# A Helical Minibinder on the Strands of a Lysozyme Inhibitor Domain

Let's begin with a glutamine. It sat on a strand of our target, a C-type lysozyme inhibitor domain-containing protein from Psychrobacter, where it met both greasy and hydrogen-bonding side chains from an 85-residue minibinder.

Here is the target: MKKLLVLTPAVLALAACANNPFVGSDQTGATNQVVNSYTCEGNGKVTAAYAADGSAADLNITMPKFGISNQKVIMTQAVSGSGTRYVNNDNPKMNLQWQTKADYGVISAKLANGKEYSVNCTM

And here is the starting binder: SPELQKVRDRLELFLDILYNLAEDSGDEESMRRVERAAELVEKILPRSLEKAKEVDRKVARIVRTSESSVEAIKKVLKVVEEAAQ

The predicted pose of the binder on its target:
């Protein structure tokens, strides 16, 4: 287990999340999702559809600071010391991290030029 | 106190984000700086809600305006050190 360096005795919820194969909602062949909408600084928006088992999040990102609008990104859960973290590093032009706790989220990008940006979001 | 819990949650989130960025870059010195900042924040939170709110605002601004996690971490540590005095 990765040691937590933040204030909360952080729960590595990845392995401890309820992995119920029966997620309790009827889908047309799709995984049940919880959908949250976030307003972000700089006229940004994030809509996040979370898989019920916590393994993935489908994001729709509008973020002028990153030069993207209505960009759909599939994110995979990653280890975090605080809150819930999702990453997508499949695009060499933009590595993405989405990390949430309570009603807060932060979308972070590392661009091809090496610059790193973070944008604060709230539900 | 619900207000203190919100400040704690935001600060913990910001520090964990910075730690993960440093770790992804293999920057062990920056990781140690974040660890030190987290230790000092634990001292601030029980002492003064107003100081904790000030730190939260400054850290949020640093996160929003920085283009380098290394520089953001240095600035965050300085803010927290000054508040913990």
């Amino acid at each position: 287990m990765k040691k937590l360096l933040v204030l909360t005795p952080a729960v590595l919820a990845l392995a401890a999340c309820a992995n119920n194969p029966f997620v309790g909602s009827d889908q047309t062949g799709a995984t049940n999702q919880v959908v949250n909408s976030y307003t972000c600084e700089g006229n940004g928006k994030v809509t996040a559809a979370y898989a019920a088992d916590g393994s993935a999040a489908d994001l729709n990102i509008t973020m002028p600071k990153f030069g993207i609008s209505n960009q759909k990104v599939i994110m995979t859960q990653a280890v975090s010391g605080s809150g819930t973290r999702y990453v997508n590093n499949d695009n060499p032009k933009m590595n993405l991290q989405w990390q949430t706790k309570a009603d807060y989220g932060v979308i972070s990008a590392k661009l091809a030029n090496g610059k790193e940006y973070s944008v604060n979001c709230t539900m | 106190s619900p207000e203190l819990q919100k400040v704690r949650d935001r600060l913990e989130l910001f520090l964990d984000i910075l730690y993960n960025l440093a770790e992804d870059s293999g920057d062990e010195e920056s990781m140690r700086r974040v660890e030190r900042a987290a230790e000092l924040v634990e001292k601030i939170l029980p002492r003064s809600l107003e100081k904790a709110k000030e730190v939260d605002r400054k850290v949020a601004r640093i996160v929003r305006t920085s283009e380098s996690s290394v520089e953001a971490i240095k600035k965050v540590l300085k803010v927290v050190e000054e508040a913990a005095q």

Every structure, and every verdict on whether binding rose, fell or held, was computed rather than measured.

That glutamine was target Q99. The binder's first helix lay across it, reaching from target K101 and Y104 to target R85. Helix 3 met target E41, and the following loop ran beside target K115, E116 and Y117. Each design in this ranked series was built on and compared with the best one so far, which I'll call the template.

## Helix 1 and helix 3

Take L15->K, and its predicted consequence for complex formation: a large loss. Binder L15, on helix 1, had no lasting contact with the target, yet with lysine there the binder could not be placed reliably. The leucine may have supported the binder's own fold, but the contacts offered no explanation.

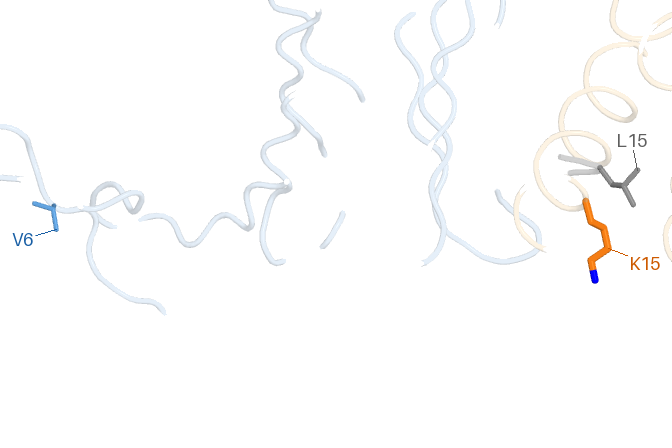
L15->K with target V6, showing the old side chain in gray, the new one in orange and the target in blue. Throughout, dashed lines are the polar contacts of just the one model drawn; the description keeps to bonds found in a majority of the models.

With A60->K, the binder was predicted to grip the target far better. The alanine, on helix 3, had only grazed target N120. The lysine rested against it and added a hydrogen bond involving the backbone, while binder F14 picked up target Y104. The longer side chain plausibly spanned a gap that a methyl group could not. This design became the template.

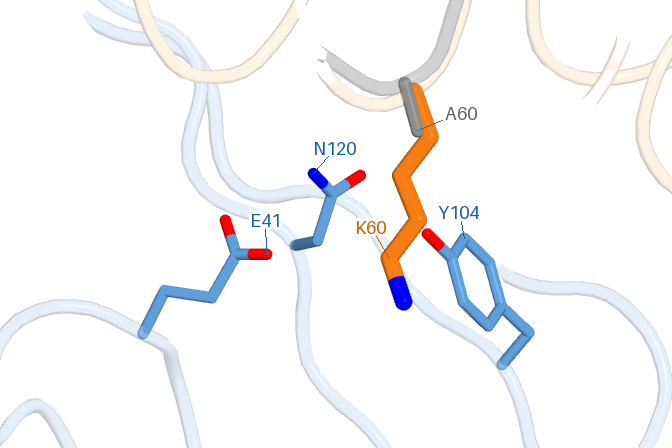
A60->K with target E41, Y104 and N120.

## Around the target's glutamine

When N20->T + S66->F went into the template, modelled binding was greatly weakened. Binder N20, on helix 1, had leaned on target R85 and hydrogen-bonded to target Q99, whereas threonine merely brushed R85. In the binder's loop, F66 turned a faint touch on target E116 into packing and a bond between backbones. But the pose shifted, costing binder D24 its salt bridge to target R85, and helix 3 its backbone hydrogen bonds to target N120 and K65. I can't separate the two substitutions here.

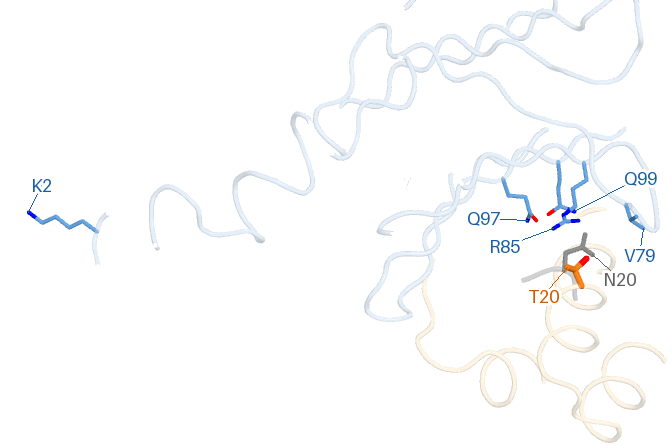
N20->T with target V79, R85, Q97 and Q99.

Honestly, the I17->Q + S68->E design looked like a big step backward in the predictions. Binder I17, on helix 1, had nestled against target Q99 and V106, while binder S68, in the loop, hardly reached target E116. Afterward, no trustworthy pose emerged. A polar amide may suit that valine poorly, and the new glutamate may repel E116. Either or both could have been responsible.

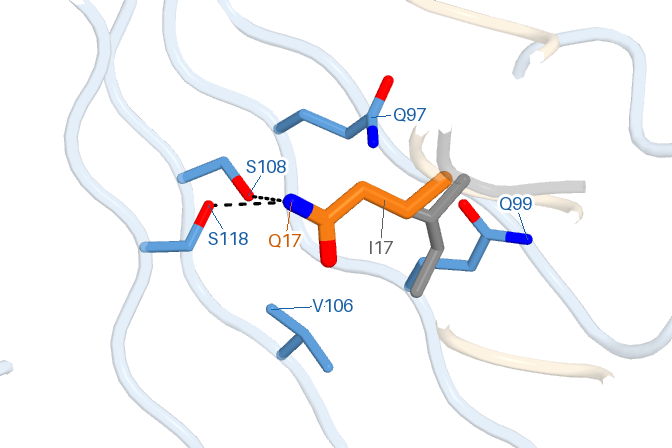
I17->Q with target Q97, Q99, V106, S108 and S118.

With N20->E in place, the binder was predicted to fall far short of the template. The asparagine's contacts with target R85 and Q99 gave way to an uncertain pose. You might have expected an acid to welcome a nearby arginine. But glutamate is longer than asparagine and cannot donate a hydrogen bond, so I suspect this spot depended on the amide's particular reach and bonding.

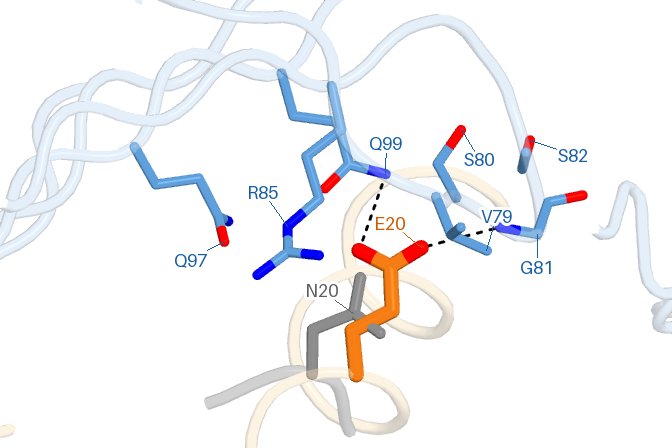
N20->E with target R85, Q97, Q99 and the loop from V79 to S82.

## Along the edges of the site

Now R64->E, and its computed effect on complex formation: essentially none. Binder R64, on helix 3, had formed a salt bridge with target E41. Glutamate put like charges together, but it kept the backbone hydrogen bond to target K65 and bonded to target N120. Meanwhile, binder K60 traded its bond to N120 for a salt bridge with E41, which may have compensated. The template kept its arginine.

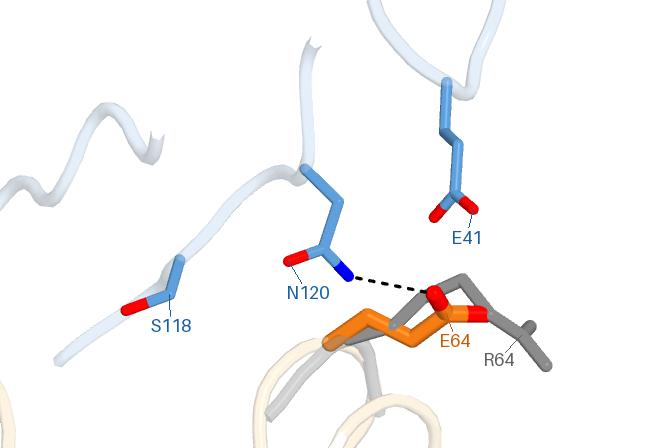
R64->E with target E41, S118 and N120.

With L21->T, the binder's predicted grip was worse. Binder L21, on helix 1, had skimmed target Q97, and threonine only skimmed Q97 and target E116. Elsewhere, binder L13 gained target Y104, but hydrogen bonds disappeared between binder D16 and target S82, and between binder R64 and target K65. Threonine is smaller and less comfortable in a helix, so it perhaps changed how the helices were seated.

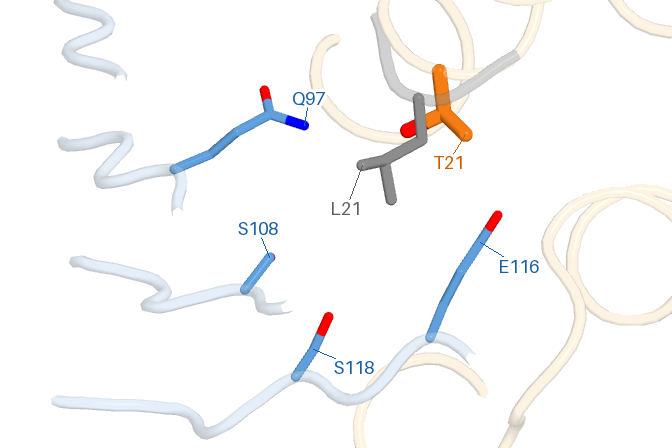
L21->T with target Q97, S108, E116 and S118.

When E23->L was introduced, computed binding was sharply weakened. Neither glutamate nor leucine at this helix 1 position kept up any contact with the target, so the interface left this result unexplained.

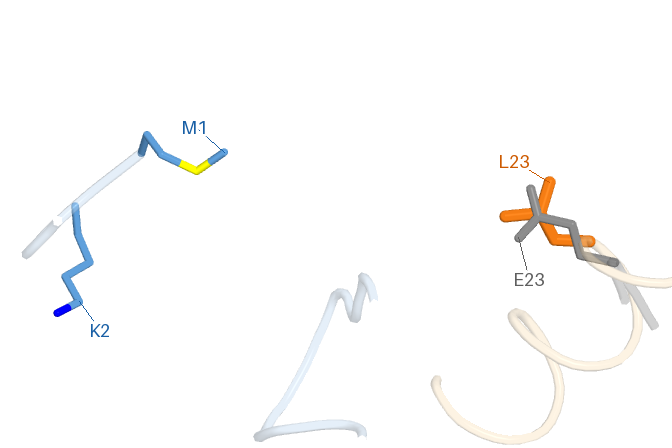
E23->L with target M1 and K2.

Frankly, D9->Y looked like a step backward for predicted binding. Binder D9, early in helix 1, had lain against target K101 and paired with its charge. Tyrosine kept the touch without the salt bridge, and binder K60 lost its hydrogen bond to target N120. A small acid probably suited the target's lysine better than a bulky neutral ring did.

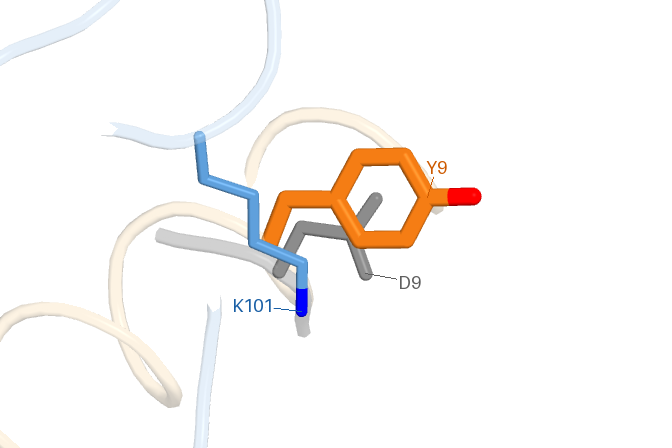
D9->Y with target K101.

With L15->W in place, the modelled binder badly underperformed the template. Tryptophan, like leucine, found no regular partner on the target. Next door, however, binder D16 let go of target S82 and settled against target S80. Since both a charge and a large ring had fared poorly at binder position 15, leucine may have helped indirectly, by keeping helix 1 in position.

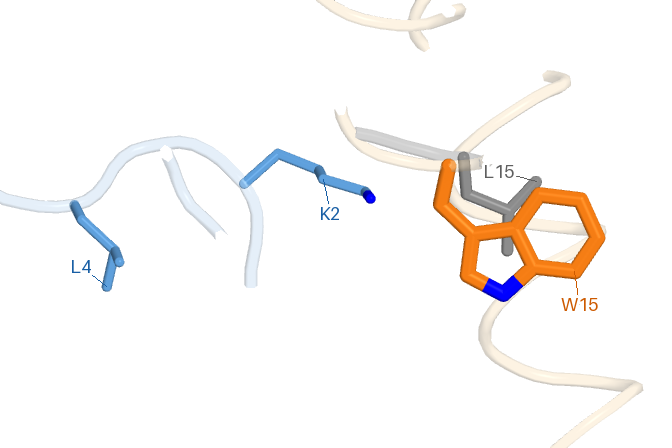
L15->W with target K2 and L4.

Consider S25->K, and its predicted consequence for the complex: a gain. The serine, at the far end of helix 1, had scarcely reached target K110 and E116. Lysine formed a salt bridge with E116, presumably because it had both the length and the opposite charge. Binder K60 lost its hydrogen bond to target N120, apparently an affordable price. This design, carrying K25 and K60, became the template.

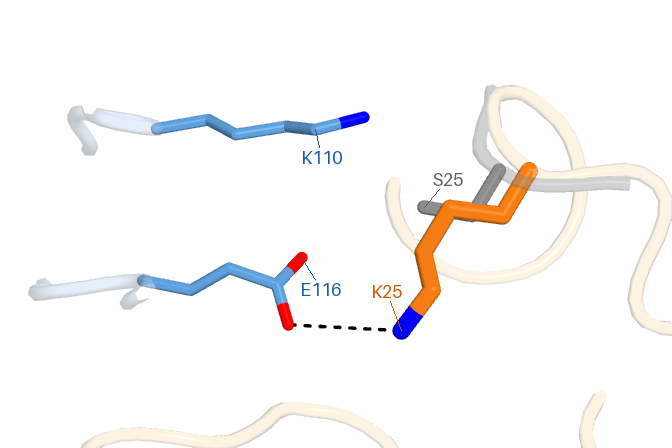
S25->K with target K110 and E116.

## The target's strands and their neighboring loops

With L13->P, the binder was expected to hold the target far less well. Binder L13 had sat against target Q99, T100 and K101, and the proline version had no dependable placement. Proline lacks the backbone hydrogen that a helix needs, so it likely disturbed helix 1 as well as removing that packing.

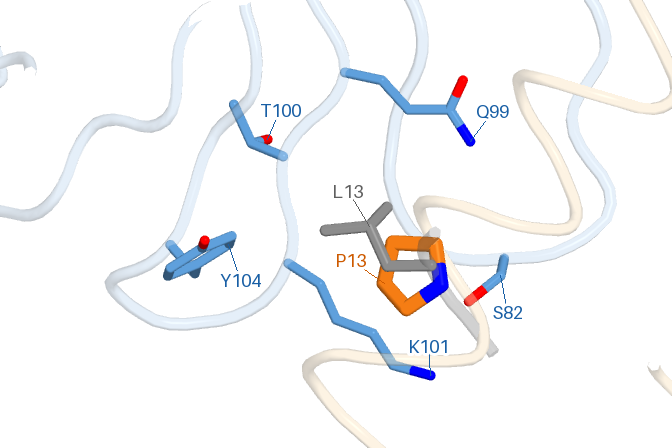
L13->P, laid onto the template's pose, with target S82, Q99, T100, K101 and Y104.

When K60->S entered the template, predicted binding was weakened. The lysine's packing against target N120 was exchanged for a serine hydrogen bond, and binder R64 stopped resting on target E41. Alanine and serine had now both trailed lysine, suggesting that length or positive charge mattered more here than a hydrogen bond.

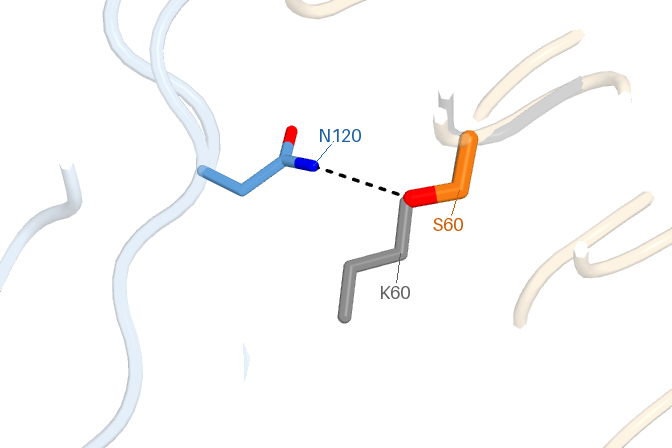
K60->S with target N120, the old binder laid onto the new pose.

R64->K, to be honest, looked like a setback in the computed ranking. Lysine still lay against target E41 and kept the backbone bond to target K65, but the salt bridge with E41 passed to binder K60. Remember that glutamate had been tolerated here on the earlier template, with a similar handover. The contacts did not explain why the gentler substitution cost more.

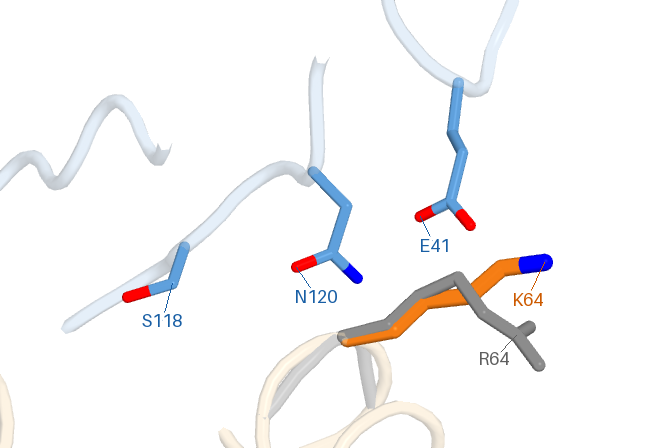
R64->K with target E41, S118 and N120, the old binder laid onto the new pose.

With S66->P in place, the binder trailed the template by a wide predicted margin. The serine had only brushed target E116 and Y117, and proline still brushed E116. Around it, though, binder E67 lost its salt bridge to target K115, and binder R64 its bond to target K65. Farther off, binder D16 lost its bond to target S82, although binder L13 gained target Y104. My inference is that proline's rigid backbone reshaped the binder's loop and displaced its neighbors.

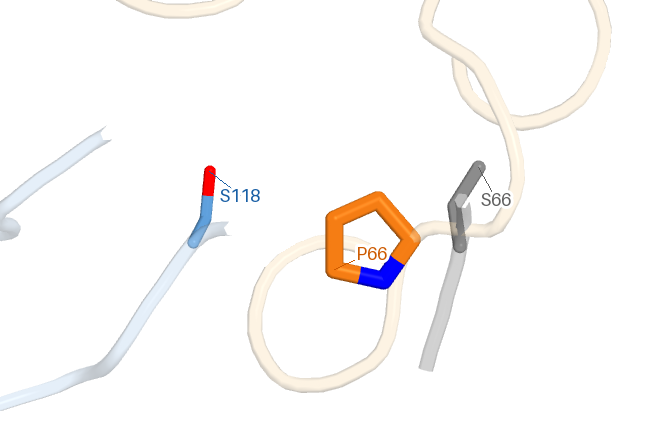
S66->P with target S118.

Then came D16->H, and its modelled effect on complex formation: a heavy loss. Binder D16, on helix 1, had hydrogen-bonded to target Q99 and to the backbone of target G81 and S82. Histidine stayed against that loop but made none of those bonds, and a new one from binder D24 to target Q97 did not make up the difference. A compact carboxylate readily accepts bonds from backbone amides, which probably explains the preference.

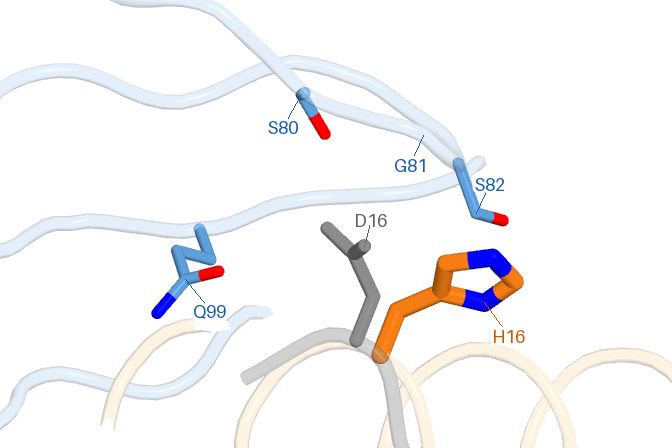
D16->H with target S80, G81, S82 and Q99.

With I17->V + V63->A, the binder gripped the target better in the predictions. Binder V17 kept the isoleucine's contacts with target Q99 and V106. On helix 3, A63 stayed in light touch with target S118 and N120 and also grazed target K65. Binder R10 gained a hydrogen bond to target Y104, and binder L13 settled against that ring. Binder F14 moved from Y104 to V106, while binder K60 came off N120. The smaller side chains may have let helix 1 sit more snugly, but neither was tried alone. Both passed into the template.

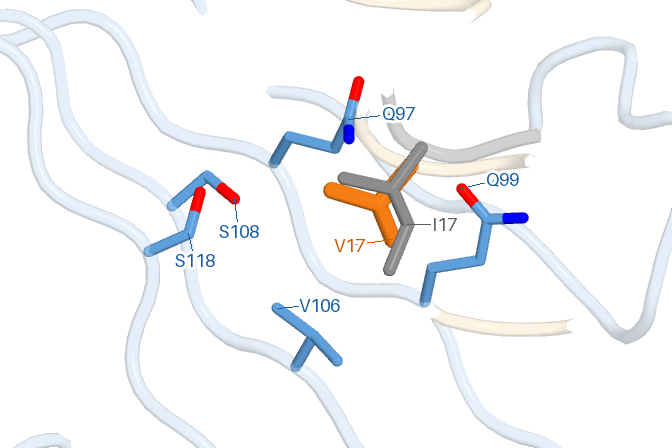
I17->V with target Q97, Q99, V106, S108 and S118.

Honestly, R64->S looked like a wash for predicted binding. Serine gave up both the packing and the salt bridge with target E41, keeping only the backbone hydrogen bond to target K65. As with glutamate, that salt bridge seemed dispensable, though lysine's result remained a puzzle. The template stayed as it was.

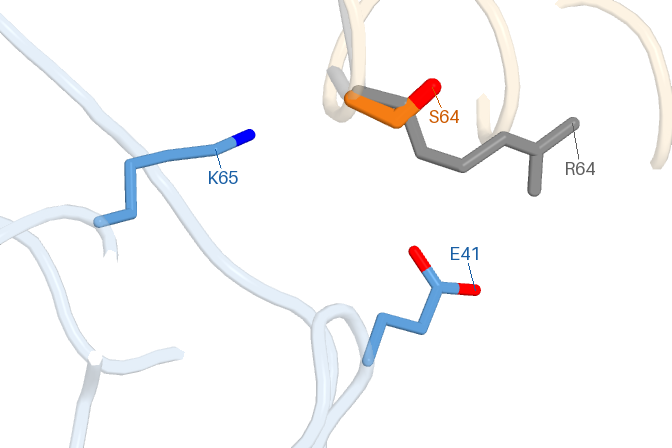
R64->S with target E41 and K65.

With L13->S in place, the binder was computed to perform far below the template. By now, binder L13 covered target Q99, T100, K101, Y104, G105 and V106. Serine hardly reached Q99 and K101, and binder D16 lost its hold on target G81 and its bond to target S82. A small polar group probably left this patch unfilled and loosened the neighboring aspartate.

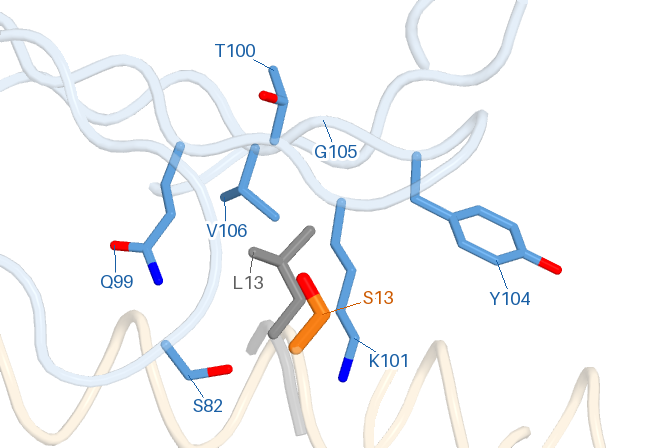
L13->S with target S82, Q99, T100, K101, Y104, G105 and V106.

## The interface as a whole

The best design carried I17->V + S25->K + A60->K + V63->A. It was predicted to bind far better than the start, and its interface was modelled with confidence.

Here is its sequence: SPELQKVRDRLELFLDVLYNLAEDKGDEESMRRVERAAELVEKILPRSLEKAKEVDRKVKRIARTSESSVEAIKKVLKVVEEAAQ

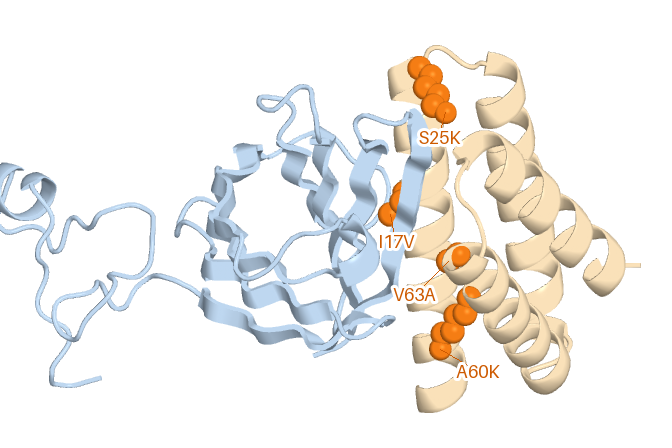
The whole final complex, with the target in pale blue, the binder in pale orange and the side chains that differ from the start as orange spheres.

So what did this target want? At the center of the binder's first helix, the predictions favored a leucine at 13 to cover the strands, an aspartate at 16 for the backbone of target G81 and S82, and an asparagine at 20 for target Q99. A branched hydrophobic residue at 17, valine in the best design, joined binder F14 against target V106.

Toward the edges, they favored lysine at binder position 25, facing target E116, and at 60, near target N120 and E41. Aspartate was preferred to tyrosine at binder position 9. Binder E12, D24 and E67 paired with target K101, R85 and K115, respectively, though none was itself varied. The salt bridge from binder position 64 appeared optional.

The predictions argued against proline at binder position 13 or 66, a small polar residue at 13, histidine at 16 and an acid at 20. They also favored keeping binder L15, L21 and E23, where substitutions were costly even though those side chains had little or no contact with the target.